The target was a bacterial YkgJ family cysteine cluster protein.

Target sequence: MFDPKDPIPQRPDRMPPGQILATCQRCRATCCTYMAIEIDAPTTLADFENIRWYCAHKQTWVFKDAGSWFVVFATPCEQLQADYTCGIYDTRPQVCREHKFGECDYFLRGEFDLELRSLEAVEAYLRQRFPSHYRKQTRRTARRRGRAPGGEGATGGA

Starting minibinder sequence: GWKKKLPEDRRPMNAAELAEHYALKRFLDEDYREIRRLKVFLRWAAQRGNLSGAEEAEVVAARARIKQLLDERAPAIKALTYLRGQLRVPPQ

A model of the two together, with the target as the first chain:
Amino acid sequence: MFDPKDPIPQRPDRMPPGQILATCQRCRATCCTYMAIEIDAPTTLADFENIRWYCAHKQTWVFKDAGSWFVVFATPCEQLQADYTCGIYDTRPQVCREHKFGECDYFLRGEFDLELRSLEAVEAYLRQRFPSHYRKQTRRTARRRGRAPGGEGATGGA
Amino acid sequence: GWKKKLPEDRRPMNAAELAEHYALKRFLDEDYREIRRLKVFLRWAAQRGNLSGAEEAEVVAARARIKQLLDERAPAIKALTYLRGQLRVPPQ
């Protein structure tokens, strides 16, 4: 896995063609280790039910960046070779053909506006985004836990 | 688990609405790619340091361009979200 703090040795937009492979090998072909699929931007609590479902699974999370939302499945491509080349490069799917080195997002890993990597993370985000809804639930839960089990004690004991 | 697409009661987009939908998607995709390219350049510039005067001017321009793109992006996302919430995209 590429360390996002490793230096970028040359400007990506001016990289000589002969150095692109070496750069991707230094990256360890990070773009071939996951799928990111854009999803409709959630606007209601109901919209987040699918996000809760995604984030309940291993190697599955959601991120938001520049207003757009994506689900990520971390799974290495079977065509990724040991030397970090693509075994079907000349016939690779359109998604891969549209991927351009200067637009590569492996340098920006961890720089998304928001990442939700677990159900707990989704819940924390929802409490901040829909505070009125969760404030009512918190109050009801606290009242149930704080209810005394017994009645008034005897005051006439003397 | 299993999520199957159920029959849709929203009316399909007409030709003009569908054209707007795909124009917004293309704009947002191209806009995001440019933001990503500019951010990669800015990360390179921040790591390298010791920039030339021309490179420093490029950094300033890249930051301004990203702000412009984000400002344009917000209403386009709102428009696309509205269209997809009200109307269905017909099967291709």

All structures and outcomes described here were computational predictions, and none was measured experimentally.

Round 1 introduced K3→E in the binder's N-terminal loop, where the lysine hydrogen-bonded to target N50 and rested against target W53. The edit likely left complex formation unaffected, and the starting design remained the template. E3 made no lasting contact, binder K4 settled against N50, and binder R33 lost its salt bridge to target E103. The original contacts appeared dispensable.

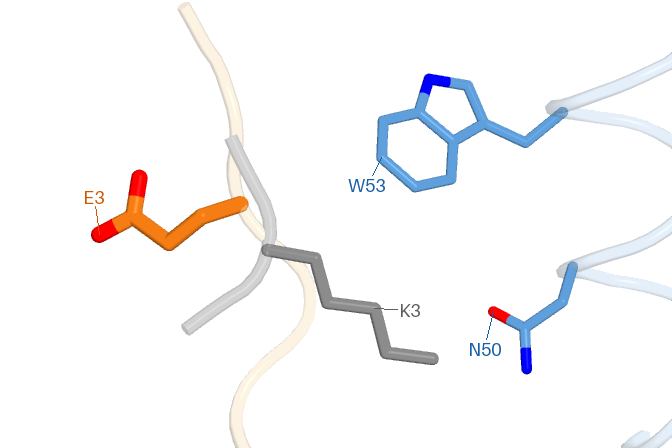
K3→E near target N50 and W53, with the old side chain in gray, the new one in orange and target residues in blue. Each close-up shows one of several predicted models, with close polar atoms joined by dashes; the discussion ignores those that don't recur across predictions.

Round 2 made the edit Y32→K in helix 1. The tyrosine hydrogen-bonded to target D65 and packed against D65, A66 and F70. The variant looked like a worse binder than the template in the prediction and was dropped. K32 formed a salt bridge with D65 and still touched F70, but not A66. An exposed charge pair probably could not replace the ring's broad packing surface.

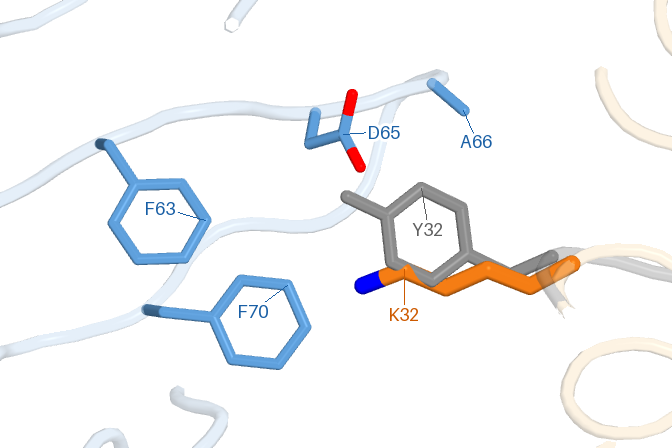
Y32→K with target F63, D65, A66 and F70.

Round 3 tried W2→Y at a loop residue that only grazed target W53. Modelled binding held steady, and the template was retained. Y2 packed against W53 and binder K4 against target N50, while binder K3 lost both contacts, suggesting that the terminus could trade contacts at little cost.

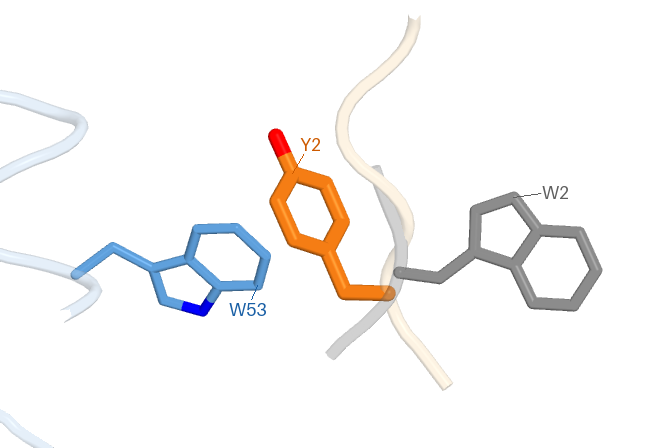
W2→Y beside target W53.

Round 4 tested G1→E, where the glycine likewise just brushed target W53. The best reading was that predicted affinity did not really differ, so the edit was not kept. E1 found no stable partner, and binder K3 again released target N50 and W53, further suggesting that this loop contributed little.

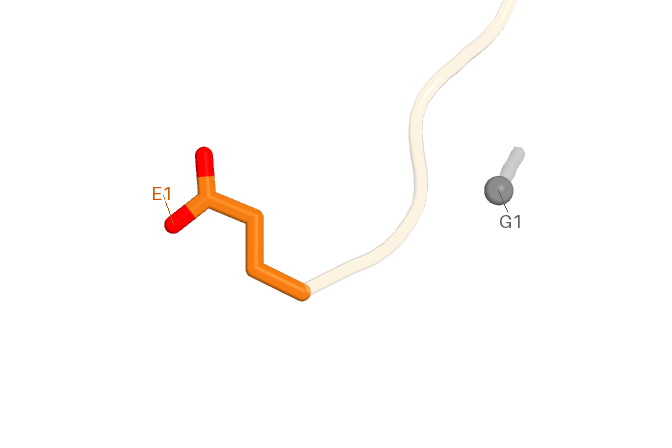
G1→E, with the old binder superimposed on the new pose.

Round 5 made R84→K in helix 2, where the arginine formed a salt bridge with target D40. Computed affinity stayed at the template's baseline, and the template stood. K84 preserved the bridge, and binder R43 gained a hydrogen bond to the backbone of target L108. Either positive side chain seemed adequate here.

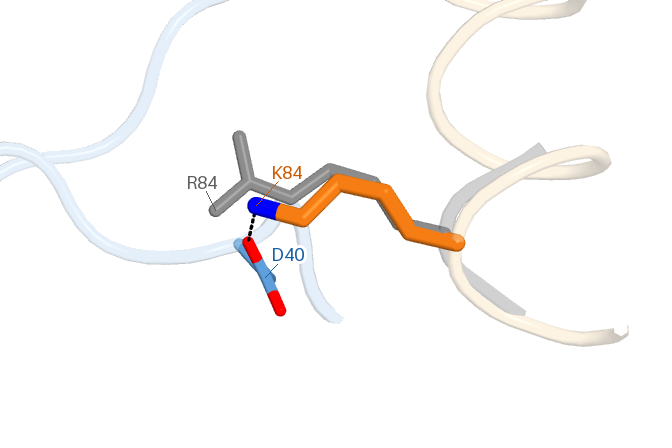
R84→K beside target D40.

Round 6 combined R36→N and F41→Y in helix 1, whose original residues lay against target L108 and R11, respectively. Against the target, the variant was predicted to perform on par with the template and was not adopted. Both replacements kept those contacts, although the salt bridge between binder E58 and R11 disappeared, as did some packing by binder Y32 and W44. The pair seemed tolerated, though opposing effects could have cancelled.

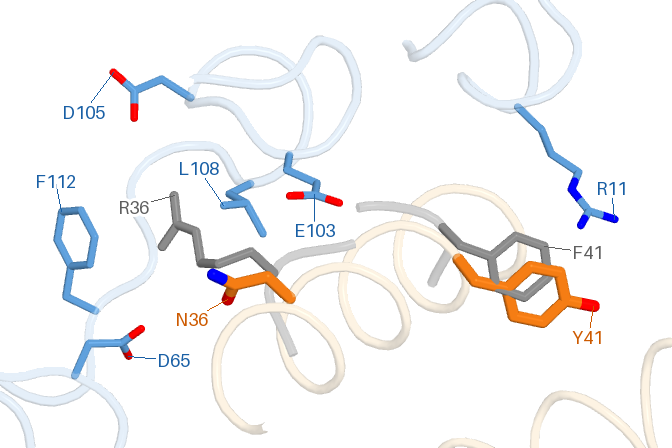
R36→N and F41→Y with target R11, D65, E103, D105, L108 and F112.

Round 7 paired D29→K with F41→L, both in helix 1. D29 sat near the like-charged target E38, and F41 packed against target R11. The edits likely favored complex formation, and the variant became the template. K29 formed a salt bridge with target E98, L41 stayed against R11, and binder E55 gained a bridge to target R14, although binder W44 left target I8. Exchanging repulsion for attraction in an acidic region was a plausible explanation, but neither edit was tested alone.

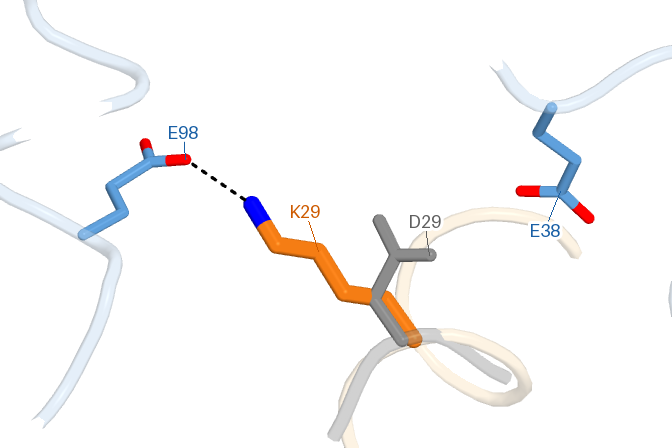
D29→K with target E38 and E98.

Round 8 introduced D31→S at a helix 1 position with no persistent target contact. The variant looked like a better binder than the template in the model and replaced it, carrying K29 and L41 forward. S31 made no stable contact either, but binder K39 gained a salt bridge to target D113. The effect was presumably indirect, perhaps through removal of negative charge near an acidic target surface.

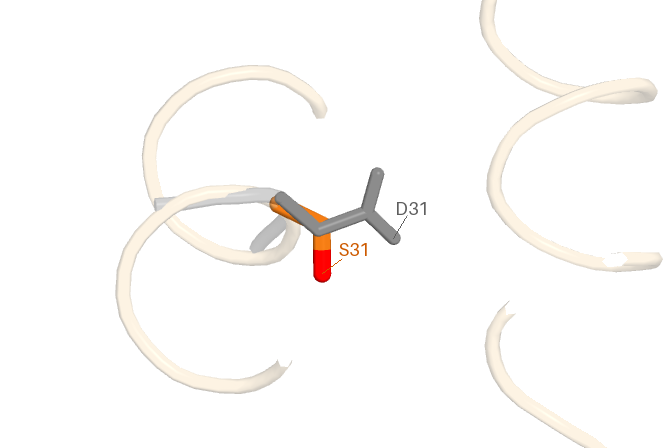
D31→S, with no target residue close enough to be drawn.

Round 9 tried R36→W with I77→Y. In the current template, R36 hydrogen-bonded to the backbone of target E103 and packed against E103 and L108, while I77, in helix 2, touched target G67. Modelled binding dropped sharply, and both edits were discarded. W36 contacted target E103, C104, L108 and F112, and Y77 contacted A41, G67 and S68. However, the backbone hydrogen bond and the bridge from binder K39 to target D113 were lost. The bulky rings may have disturbed the fit, though their effects could not be separated.

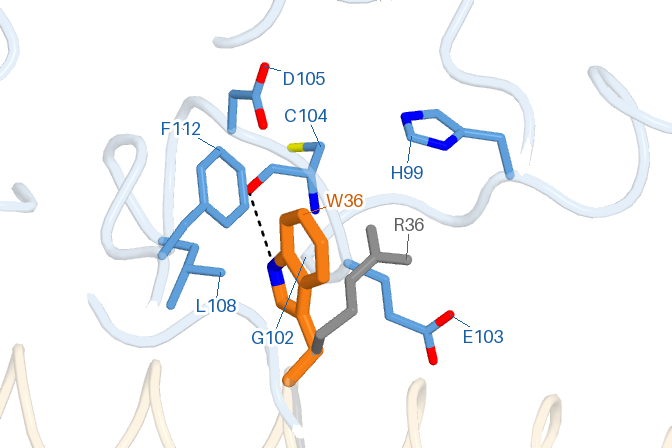
R36→W with target H99, G102, E103, C104, D105, L108 and F112.

Round 10 combined R36→Y, again at the contact with target E103 and L108, with R73→V in helix 2. R73 lay against target A66 and hydrogen-bonded to its backbone and to target S68. The result was probably a large loss in predicted affinity, and the template was unchanged. The binder shifted, Y36 hydrogen-bonded to target D65 and packed against D65, L108 and E111, and V73 had no lasting partner. Valine lacks arginine's reach and hydrogen-bond donors, which may have freed helix 2, but Y36 could also have contributed.

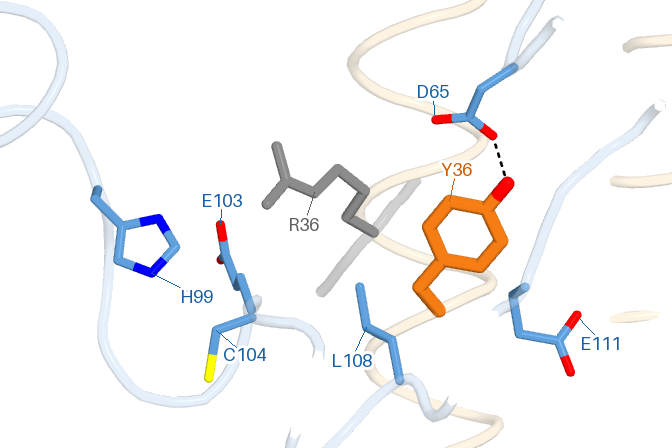
R36→Y with target D65, H99, E103, C104, L108 and E111.

Round 11 made Y32→D and E55→D. Y32 held its hydrogen bond to target D65 and its packing against D65, A66 and F70, while E55, in helix 2, paired with target R14. Relative to the template, the edits lowered computed affinity and were set aside. D32 lost the ring's contacts and placed a negative charge beside D65, whereas D55 bridged to both target R11 and R14. Given round 2, position 32 was the likelier cause.

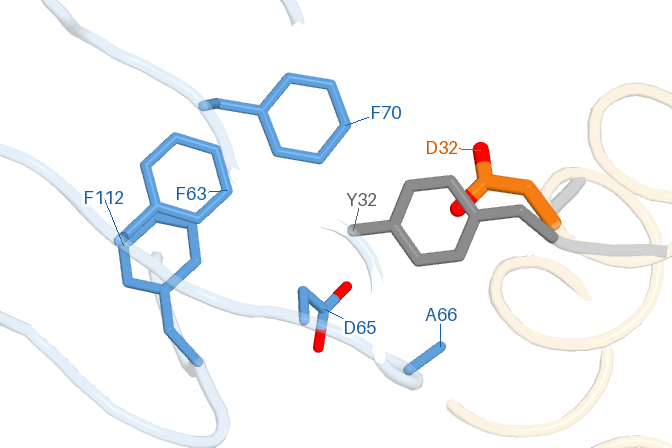
Y32→D with target F63, D65, A66, F70 and F112.

Round 12 paired R37→N with R73→L. R37, in helix 1, packed against target E103 and formed a salt bridge with it, and R73 hydrogen-bonded to target A66 and S68. The variant was predicted to perform far worse than the template and was dropped. The binder moved on the target, with N37 keeping a hydrogen bond and packing at E103 but no charge pairing, and L73 making no stable contact. Either arginine's removal could have loosened the pose.

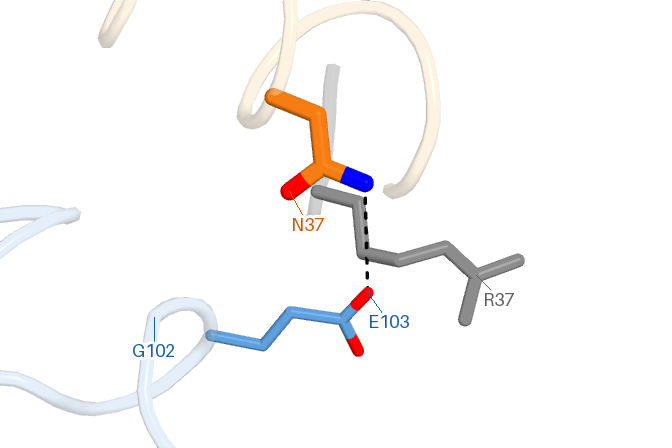
R37→N with target G102 and E103.

Round 13 tested Q47→F with R73→F. Q47, in helix 1, touched target P7 and I8 and hydrogen-bonded to the I8 backbone, while R73 gripped the target at A66 and S68. The edits likely disfavored complex formation strongly and were not retained. F47 touched only P7, and F73 packed against target A66, G67 and S68 without hydrogen bonds. Nonpolar contact apparently could not substitute for the polar bonds. Every replacement of R73 accompanied a large predicted loss, although always alongside another edit.

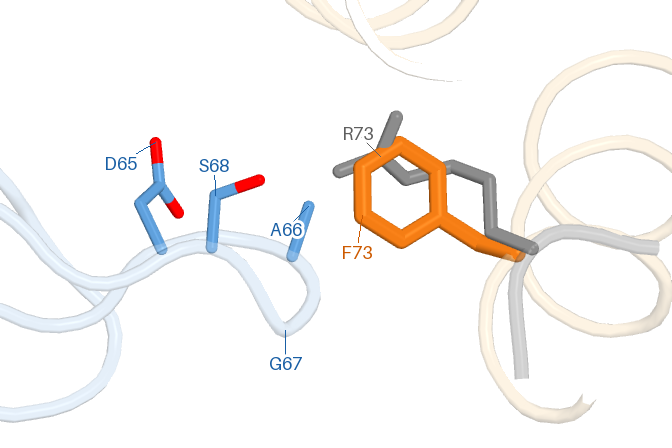
R73→F with target D65, A66, G67 and S68.

Round 14 introduced K29→A and E55→K, at residues that formed salt bridges with target E98 and R14, respectively. The variant looked like a worse binder than the template in the model and was discarded. Neither new residue held a target contact, and binder K39 lost its bridge to target D113. Charge complementarity probably mattered at one or both sites, since alanine is neutral and lysine is poorly matched to an arginine-bearing surface.

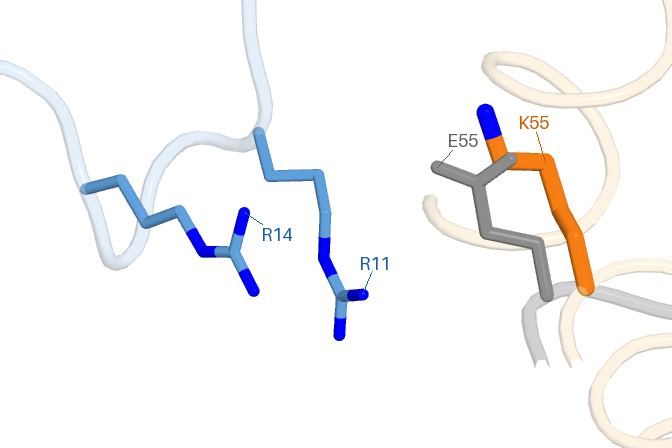
E55→K with target R11 and R14.

Round 15 tried R37→F alone, at the arginine that packed against and paired with target E103. Modelled binding fell steeply, and the edit was not kept. The pose changed, and F37 lay against target P9, Q10 and R11 instead. New contacts from binder R33 and R36 did not compensate. Together with round 12, this suggested that the charge pair at position 37 helped to position helix 1.

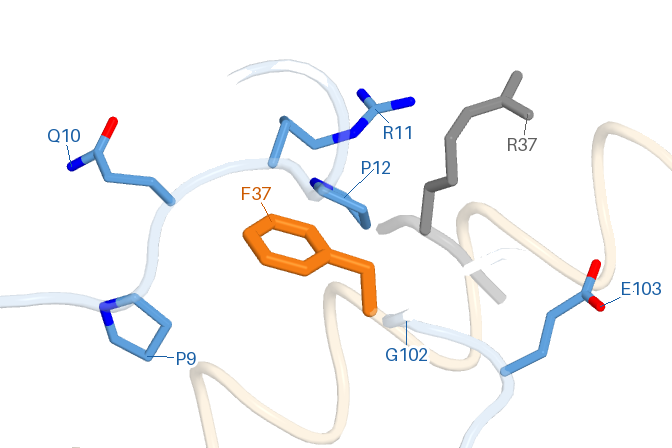
R37→F with target P9, Q10, R11, P12, G102 and E103.

The best design overall came from round 8 and carried D29→K, D31→S and F41→L. It was predicted to bind far better than the starting design, with a confidently modelled interface.

Final sequence: GWKKKLPEDRRPMNAAELAEHYALKRFLKESYREIRRLKVLLRWAAQRGNLSGAEEAEVVAARARIKQLLDERAPAIKALTYLRGQLRVPPQ

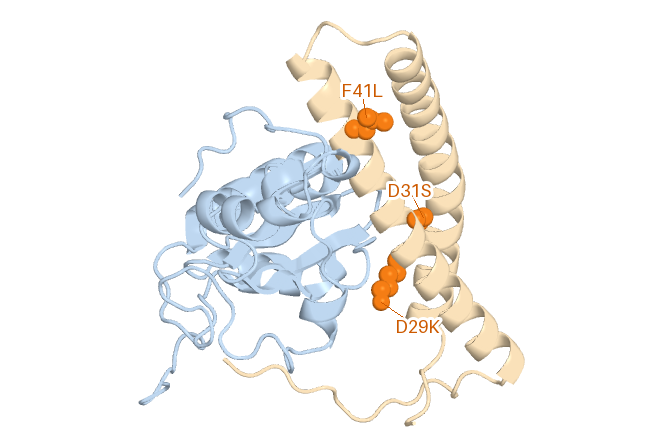
The final complex, with the target in pale blue, the binder in pale orange and side chains that differ from the start as orange spheres.

The predictions favored a binder that met the target's acidic residues with positive side chains: R37 and R33 at E103, K29 at E98, K39 at D65 and D113, and arginine or lysine at position 84 against D40. They preferred serine to aspartate at binder position 31, and were consistent with acidic residues at 55 and 58 facing target R14 and R11.

Single edits gave the clearest support to binder R37 and to Y32, whose ring packed against target D65, A66 and F70 while hydrogen-bonding to D65. Paired edits also pointed to keeping the hydrogen bonds from binder R73 to target A66 and S68, and possibly from binder Q47 to target I8. Binder V40 and W44 supplied further packing but were never varied, and the first three positions tolerated the edits tried. The predictions argued against charged replacements for Y32, neutral replacements for R37 and, less certainly, nonpolar residues at 73 or aromatic rings at 36, even where these added contacts.